Designing an antibody Fv against the ADP-ribose pyrophosphatase YjhB

Target, the NUDIX-family enzyme YjhB from Fodinibius: MESGSIFSHRLRTRVCGLLVRSQKILLTQIYSPAQNALVWMPPGGALKPGETLREALAREFAEETSLEVTVRDLLHINEFIESPFHAIEFFFEVSDPQGEVALGTDPELDEEDQLLRDIQWFPTGDLPEESFSPRSLLAVIRNWENRQSLPISEHK

Starting Fv, with heavy (HC) and light (LC) chains each numbered sequentially: VH: DVQLVESGGGLVQPGGSRKLSCSASGFTISEFNMHWVRQAPEKGLEWVAYIQRVDGDPYYADTVKGRFTISRDDPKNTLFLQMTSLRSEDTAMYYCVRGRRDGKPGANYFWGQGTTLTVSS VL: DIVMTQATSSVPVTPGESVSISCRSSKSLYAKVNGNKLYWFLQRPGQSPQLLIYRASTRESGVPDRFSGSGSGTAFTLTISRLEAEDVGVYYCMQRFEIRATFGAGTKLELK

Co-folded model of the target and the binder:
């Protein structure tokens, strides 16, 4: 069986953390192969078999940002479907960061294939909207004080 | 010794199809990112496609997306490029290229000798 | 796509001299992770290309120290000190900042 065709429609589960401090959110800049573009998104990554969502988030957040965080409530779910890519993305509030922010790497990829490009704090009122992903998450971040009263699903 | 031997080129008519092969020896192709790079006559290099060692995900240049498919046969240690809807601008020498692997001694970029595809009526 | 520009297409050279080859990109190739995603290849006459430099300034294993790379962001230079006759050929820069890699048009070094 030739490789490349059997992996084209793989379903992934991704978890990301929303770290907001002093009305700023921590975002990572990633090259998105699906969009062929640089995008800003909350730090996170793919779930590994055997991990809970919270375990995966703590691990991925530390790998990408060098921060240990406390995982709080689930705030948002996004479905990303752009053939051949399919992902379900879970967005949790995170808090109480320990350590100093430093951009990390994906340990499974060689240096030349790393997708992570940058890390910055953005004001929640001045997000990089044209390059932000997923767009459905913007409302949650802009209305941070009301985050608990927003619907988790974006079916409306 | 590391070797990459491309084959399957030759003359083809516009709109036609062709499958290029690259036989690898001296290493296991699934342990490396594998690429196709082409060079039109008396022109520079153009990256065409690669297949990532992690998960086997394929990636393509815009000029070939939707027409070309990269794949590999791991038991046969062979890389392929399936080409359809061929155009005269696809005329080139096609190189099979092994990518760099971090943390593996002797695992540097290695290029095959190429196979020539000519798209002409 | 990121456009890679090598403004000089050909340079006549004499063994023993130092030569510099320029490459510019239409976008910055710098990533905080792993630096500049810029590569230099040499294609000698009748041969397949060979990697000389990756990450803008790191020599590949087995490449002589007379080859050095410099630059950052959008402007890069390959320098060959004490050029040897076997250094003739076409030099290409390539970016991997995007997954869809692109090459410069090449700079040919020819003996005078």
């Amino acid at each position: 069986m030739e490789s490349g065709s059997i992996f084209s429609h793989r379903l992934r589960t991704r978890v990301c953390g929303l770290l907001v401090r002093s009305q700023k959110i921590l975002l990572t800049q990633i090259y998105s192969p699906a969009q062929n573009a640089l995008v800003w998104m909350p730090p996170g990554g793919a779930l590994k078999p055997g991990e809970t969502l919270r375990e995966a988030l703590a691990r991925e957040f530390a790998e990408e940002t060098s921060l240990e965080v406390t995982v709080r409530d689930l705030l948002h779910i996004n479905e990303f479907i752009e053939s051949p890519f399919h992902a379900i993305e879970f967005f949790f509030e995170v808090s109480d960061p320990q350590g100093e922010v430093a951009l990390g790497t994906d340990p499974e990829l060689d240096e030349e294939d790393q997708l992570l490009r940058d890390i910055q704090w953005f004001p929640t009122g001045d997000l990089p909207e044209e390059s932000f992903s997923p767009r459905s998450l913007l409302a949650v971040i802009r209305n941070w004080e009301n985050r608990q009263s927003l619907p988790i699903s974006e079916h409306k | 010794d590391v070797q990459l031997v491309e084959s399957g080129g030759g003359l083809v008519q516009p709109g036609g199809s062709r499958k290029l092969s690259c036989s690898a020896s001296g290493f296991t192709i699934s342990e490396f990112n594998m690429h196709w790079v082409r060079q039109a006559p008396e022109k520079g290099l153009e990256w065409v496609a690669y297949i990532q060692r992690v998960d086997g995900d394929p990636y393509y240049a815009d000029t070939v997306k939707g027409r070309f498919t990269i794949s590999r046969d791991d038991p046969k240690n062979t890389l392929f490029l399936q080409m359809t809807s061929l155009r005269s601008e696809d005329t080139a020498m096609y190189y099979c290229v092994r990518g760099r692997r971090d943390g593996k001694p002797g695992a540097n970029y290695f290029w095959g000798q190429g196979t020539t595809l000519t798209v002409s009526s | 796509d990121i456009v890679m520009t090598q403004a000089t297409s050909s340079v006549p050279v004499t063994p023993g001299e130092s030569v510099s080859i320029s490459c510019r990109s239409s976008k910055s190739l710098y990533a905080k992770v792993n630096g500049n995603k810029l590569y230099w290849f040499l294609q000698r006459p009748g041969q397949s290309p060979q990697l000389l430099i990756y990450r803008a300034s790191t020599r590949e294993s087995g490449v002589p120290d007379r080859f050095s790379g410099s630059g950052s962001g959008t402007a890069f230079t390959l320098t060959i000190s004490r050029l040897e006759a076997e250094d003739v050929g076409v030099y290409y820069c390539m970016q991997r900042f995007e997954i869809r890699a692109t090459f410069g048009a090449g700079t040919k070094l020819e003996l005078k």

All structures and outcomes here come from modelling, and none has been checked by experiment.

1. The first round makes two substitutions in CDR-L1, LC N34→G and LC K37→F, and predicted binding is stronger. Both original side chains hydrogen-bond to the backbone of target E111, but the lysine also sits near the positive target R117. Glycine only grazes E111, while phenylalanine lies against target E111 and E112. Trading charge repulsion for a broad contact may explain the gain, though neither substitution is tested alone. The pair becomes the running best.

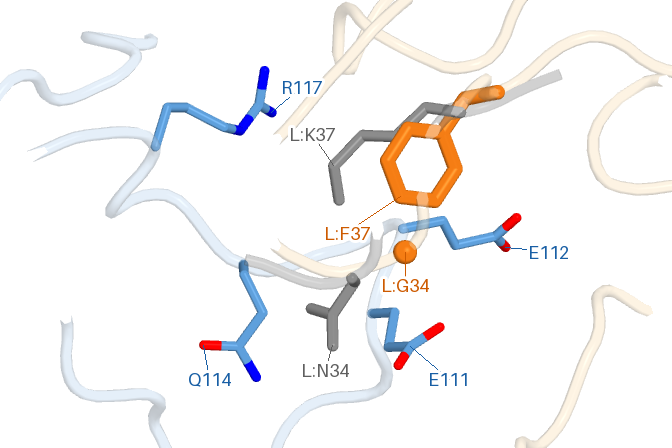
LC K37→F and LC N34→G near target E111, E112 and R117, with old side chains gray, new ones orange and target residues blue. In every panel, a dashed line is a polar contact in that particular model; the text counts only contacts that most of the models share.

2. With HC Q52→R in CDR-H2 and LC E98→N in CDR-L3, the Fv is predicted to bind more weakly. The arginine reaches target D113, which glutamine hardly meets, but also approaches the like charge of target R12. LC 98 rests on target Y31 either way. The binder shifts and LC F37 loses target E111. The running best stands.

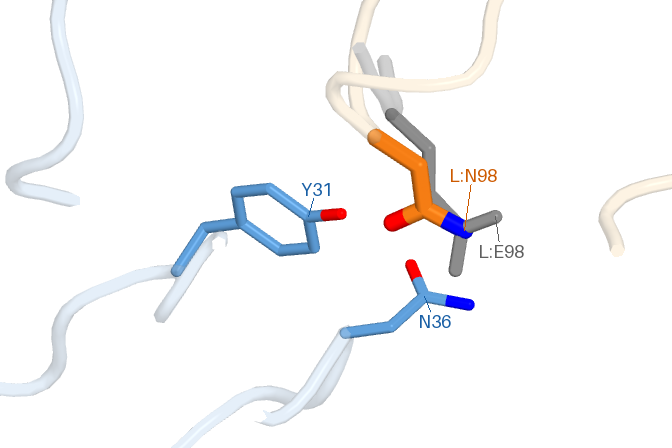
LC E98→N beside target Y31 and N36.

3. Combining HC N33→D in CDR-H1 with LC R100→Y in CDR-L3 is predicted to be very harmful. Beforehand, HC N33 hydrogen-bonds to target D113 and LC R100 touches target N36. Afterwards the binder cannot be placed reliably, so there are no new contacts to read. An aspartate facing D113 would plausibly be repelled, but the tyrosine may share the blame. Neither is kept.

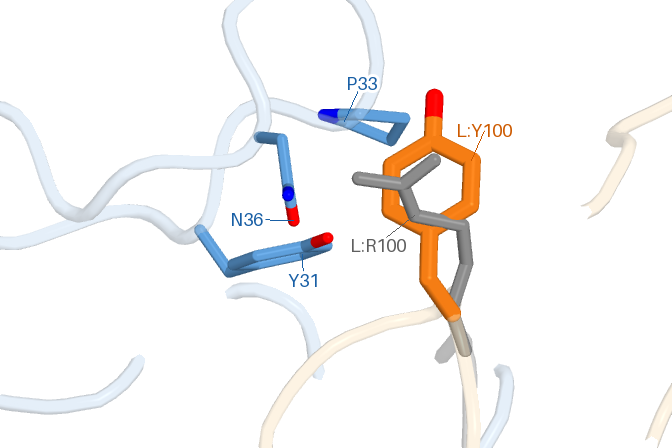
LC R100→Y with target Y31, P33 and N36.

4. Predicted affinity is lower with HC R53→K in CDR-H2 and LC F37→L. Lysine preserves the salt bridge to target D110 but loses arginine's hydrogen bond to the target E108 backbone. Leucine touches target E112 but no longer E111. Each replacement seems to do only part of its predecessor's job, and both are dropped.

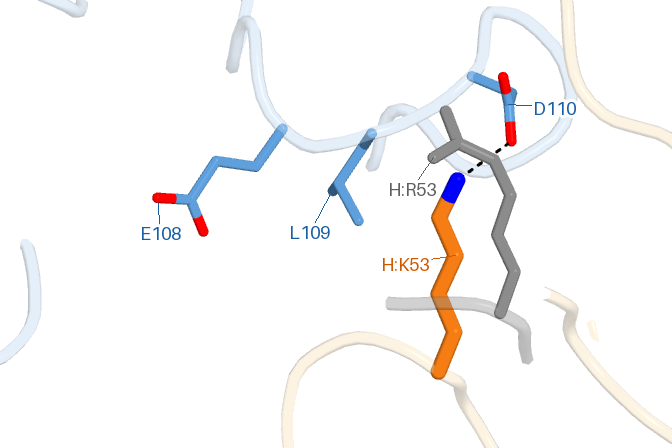
HC R53→K beside target E108, L109 and D110.

5. This round tries LC R55→Q in CDR-L2 and LC F97→S in CDR-L3, and predicted binding is weaker. Glutamine reduces a salt bridge with target E111 to a neutral hydrogen bond. Serine keeps the main-chain bond to target R117, which needs no particular side chain, but gives up the ring's hydrophobic contact with target L38. Either loss could matter, and the running best is unchanged.

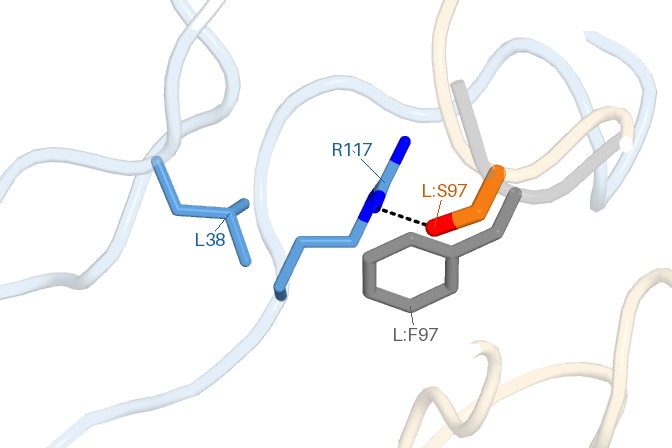
LC F97→S with target L38 and R117.

6. Three CDR-H2 substitutions, HC Q52→R, HC D57→N and HC P58→I, leave predicted binding about the same. Arginine again meets target D113, HC 57 stays at the fringe of the interface, and HC 58 moves from target S3 to G4. As the binder shifts, HC N33 and HC H35 gain hydrogen bonds to target E112, while HC R101 loses its salt bridge to target D110. Gains and losses may cancel, and the set is not adopted.

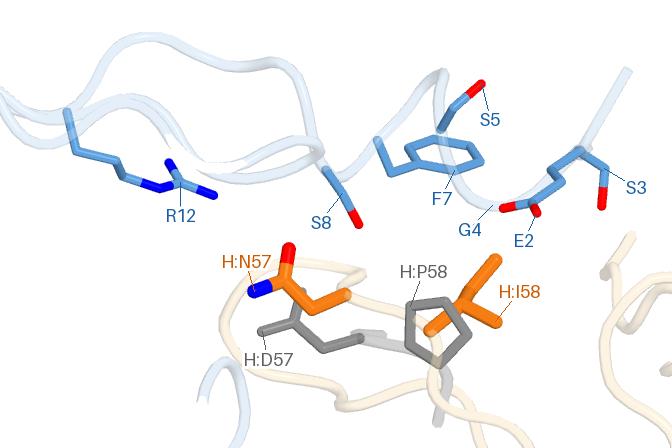
HC P58→I and HC D57→N near target S3, G4, S5 and F7.

7. The Fv carrying HC V54→I in CDR-H2, HC D102→W in CDR-H3 and LC F37→S is predicted to bind much more weakly. Isoleucine adds target E108 to valine's contact with L109. Tryptophan removes an acid from beside target D110 and E111, but holds only D110, losing aspartate's bond to the E111 backbone. Serine makes no lasting contact where phenylalanine covers target E111 and E112. Losing hold of E111 is a likely cost, and all three are discarded.

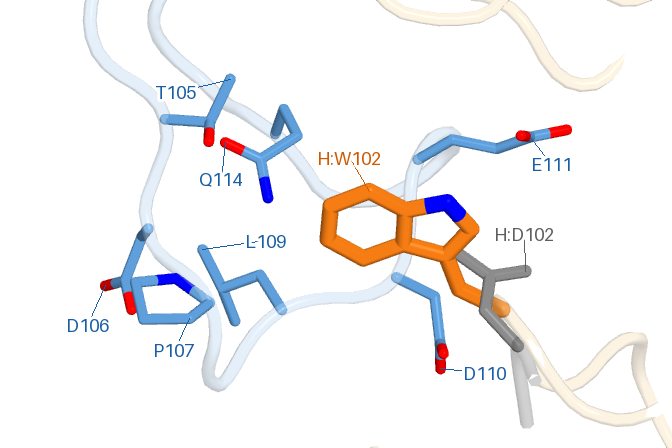
HC D102→W beside target L109, D110 and E111.

8. HC D102→S together with LC G34→R is predicted to be harmful. Serine only brushes target D110 and E111, giving up the hydrogen bonds made with aspartate. Arginine, far longer than glycine, bonds to the backbone of target G104 and L116, but the binder moves and LC K32 and LC V33 lose contacts with target L103 and T105. Relieving charge repulsion apparently does not cover these losses, so the running best stays.

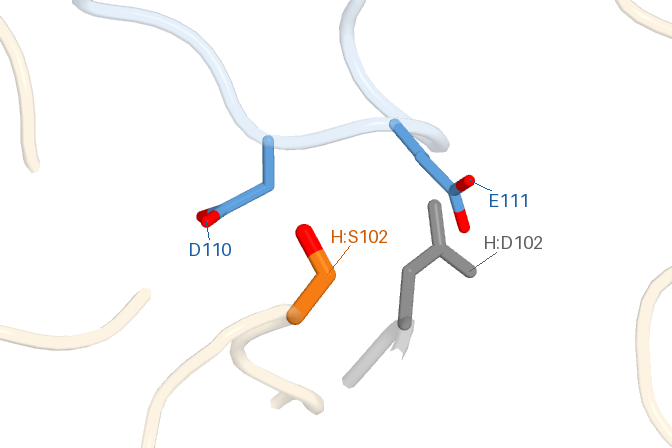
HC D102→S next to target D110 and E111.

9. Next come HC Y109→D in CDR-H3 and LC F37→N and LC Y39→N in CDR-L1, for which predicted affinity is lower. Both tyrosines hydrogen-bond to target E112, and the phenylalanine lies against it. Their replacements make little or no contact. They are probably too short, and aspartate also has the wrong charge for this acidic patch. None is retained.

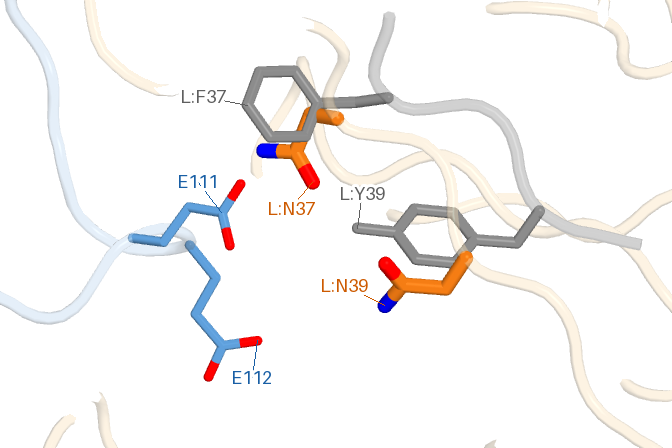
LC F37→N and LC Y39→N near target E111 and E112.

10. With HC Q52→R, HC P58→I and LC F97→Y, the Fv is predicted to bind more tightly. Arginine settles against target D113. Isoleucine, whose backbone has the amide hydrogen that proline lacks, forms a main-chain hydrogen bond with target G4 and lies along G4 to I6. Tyrosine keeps phenylalanine's contacts and adds side-chain contact with target R117. HC N33 and HC H35 again bond to target E112. Compared with round 6, this design adds the tyrosine and retains HC D57, so either could make the difference. It becomes the running best.

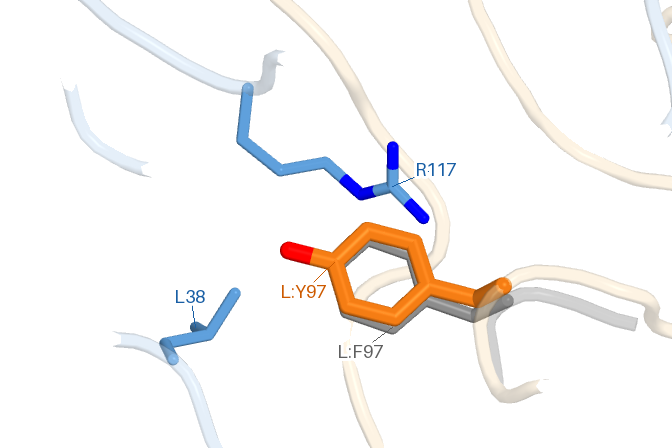
LC F97→Y with target L38 and R117.

11. Predicted binding is weaker after HC Y50→R in CDR-H2 and LC R55→K. HC 50 turns its hydrogen bond with target D113 into a salt bridge. Lysine at LC 55, however, merely touches target E111, losing both a salt bridge and a bond to its backbone. CDR-H2 also loses main-chain bonds to target G4 and I6. Charge alone seems not to replace arginine's reach, and the pair is rejected.

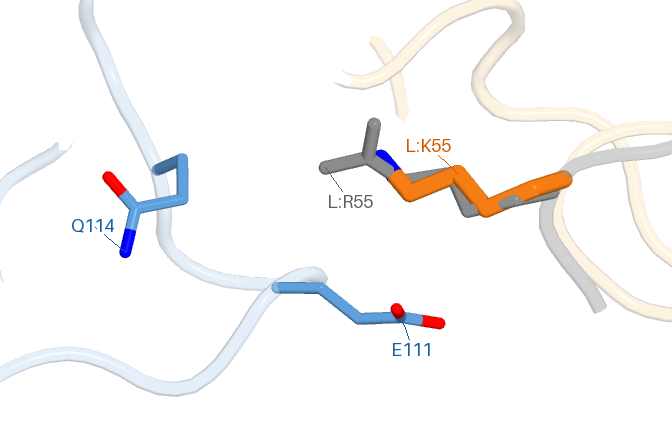
LC R55→K near target E111 and Q114.

12. HC D55→E in CDR-H2, HC I58→T and LC Y97→F together make predicted affinity much lower. Glutamate gains salt bridges to target R10 and R12 in place of a main-chain bond to target S5, and threonine loses isoleucine's hold on target G4 to I6. Phenylalanine makes the same contacts as tyrosine, which points tentatively to the HC substitutions. The running best is unchanged.

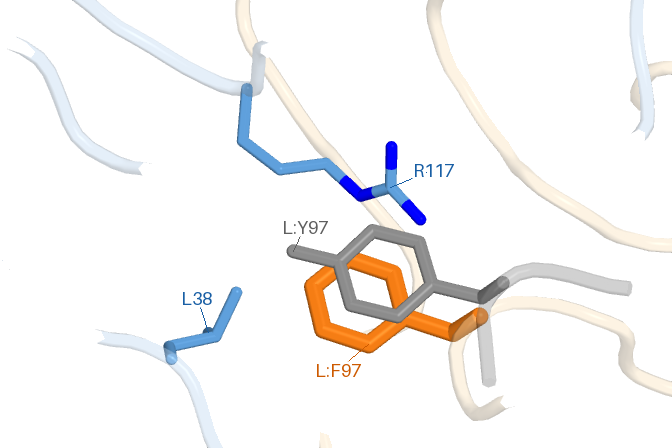
LC Y97→F with target L38 and R117.

13. Pairing HC D57→E with HC G99→R in CDR-H3 is predicted to be harmful. HC 57 keeps its salt bridge to target R12, and arginine forms salt bridges with target E111 and E112, where glycine has almost no contact. CDR-H2 loses its bonds to target G4 and I6, but the contacts do not clearly explain the result. Neither substitution is carried forward.

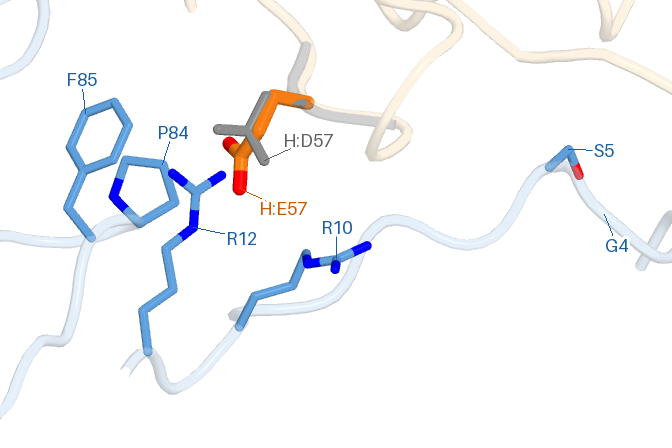
HC D57→E near target R10, R12 and F85.

14. With HC Y50→T and HC Y59→W in CDR-H2 and LC I99→L in CDR-L3, predicted binding is far weaker. Threonine loses the hydrogen bond to target D113, and tryptophan loses tyrosine's contacts with target S3, P33 and F85. Leucine keeps isoleucine's contacts at target Y31 and P33 and adds L115. The binder shifts, and HC N33 and HC H35 release target E112. Removing the tyrosines is the likelier cause, and the set is dropped.

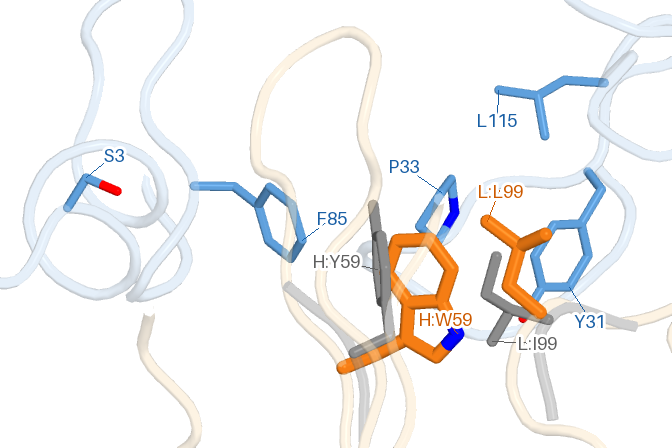
LC I99→L and HC Y59→W near target Y31, P33, F85 and L115.

15. The Fv is predicted to bind more weakly with HC I58→H, HC Y109→H and, in CDR-L1, LC A31→Q. At HC 58, histidine bonds to target G4 but loses S5 and I6. At HC 109, it loses tyrosine's bond to target E112, perhaps for lack of length. Glutamine adds a hydrogen bond to target R117, which alanine only touches, apparently without offsetting the losses. The running best stands.

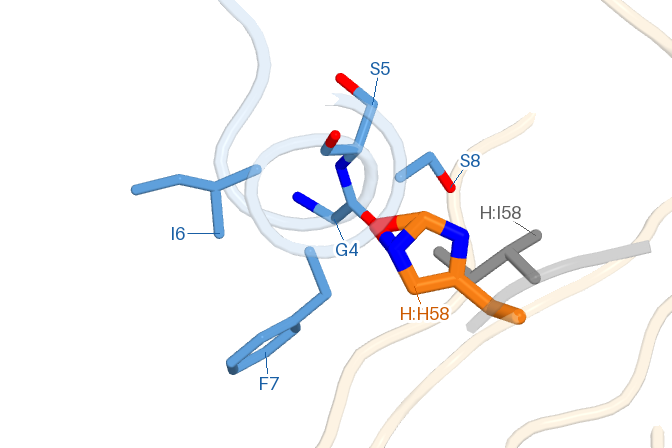
HC I58→H along target G4, S5 and I6.

16. This round combines HC Y109→K with LC I99→T, and predicted affinity is higher. Lysine replaces the hydrogen bond to target E112 with a salt bridge, and being long and positive, it plausibly suits a site where aspartate and histidine find no partner. Threonine keeps the main-chain bond to target Y31 but sheds isoleucine's contacts with Y31 and P33. The CDR-H2 bonds to target G4 and I6 vanish too, so they appear dispensable. Both substitutions join the running best.

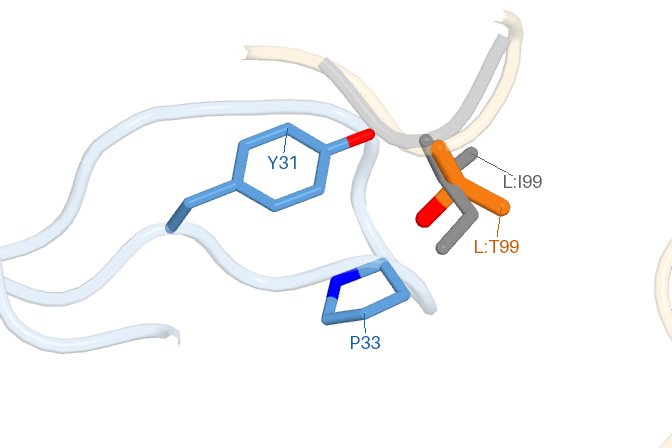
LC I99→T beside target Y31 and P33.

17. HC V54→M and, in CDR-H3, HC R101→N give weaker predicted binding. Valine only skims target E108 and L109, and methionine makes no lasting contact. HC 101 grazes target D110 either way. HC Y50 loses some contact with target D113, and removing a positive charge near the acids may hurt, but the contacts explain little. Neither is kept.

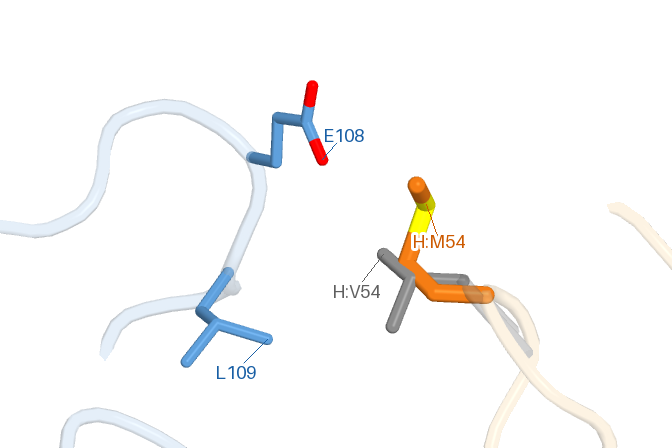
HC V54→M near target E108 and L109.

The best design overall comes from round 16 and is predicted to bind far more tightly than the start. It carries HC Q52→R, P58→I and Y109→K, and LC N34→G, K37→F, F97→Y and I99→T.

Final Fv: VH: DVQLVESGGGLVQPGGSRKLSCSASGFTISEFNMHWVRQAPEKGLEWVAYIRRVDGDIYYADTVKGRFTISRDDPKNTLFLQMTSLRSEDTAMYYCVRGRRDGKPGANKFWGQGTTLTVSS VL: DIVMTQATSSVPVTPGESVSISCRSSKSLYAKVGGNFLYWFLQRPGQSPQLLIYRASTRESGVPDRFSGSGSGTAFTLTISRLEAEDVGVYYCMQRYETRATFGAGTKLELK

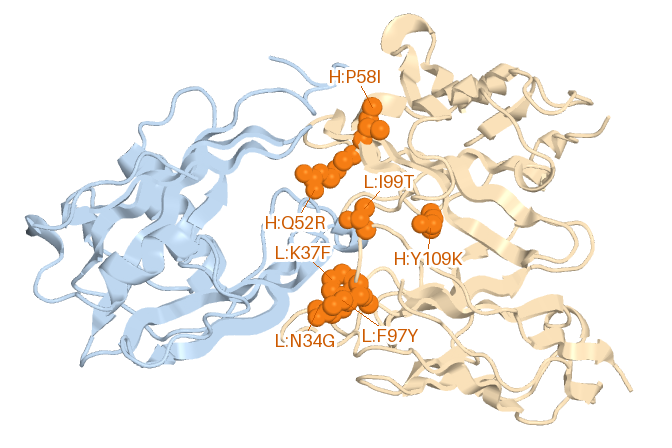
The whole final complex, with the target pale blue, the binder pale orange and side chains that differ from the start as orange spheres.

The predictions favor a binder that surrounds the target's acidic D110 to D113 stretch with long positive side chains and hydrogen-bond donors. HC R53 pairs with D110, HC K109 with E112, and LC R96 with E112 and D113. HC N33, HC H35, HC Y50, LC Y39 and LC R55 supply hydrogen bonds. Around this patch, the predictions favor aromatic rings: LC F37 against target Q114 and R117, LC Y97 against target L38 and R117, and HC Y59 against target P33 and F85. At the edges, LC K32 pairs with target D118 and HC D57 with target R12.

Since substitutions always come in groups, the cautions are inferences. The predictions disfavor new acids facing the acidic stretch, small replacements for interface aromatics, and lysine in place of arginine at HC 53 or LC 55. Extra salt bridges are not enough on their own, as several designs gain them while losing other contacts and are predicted to bind more weakly.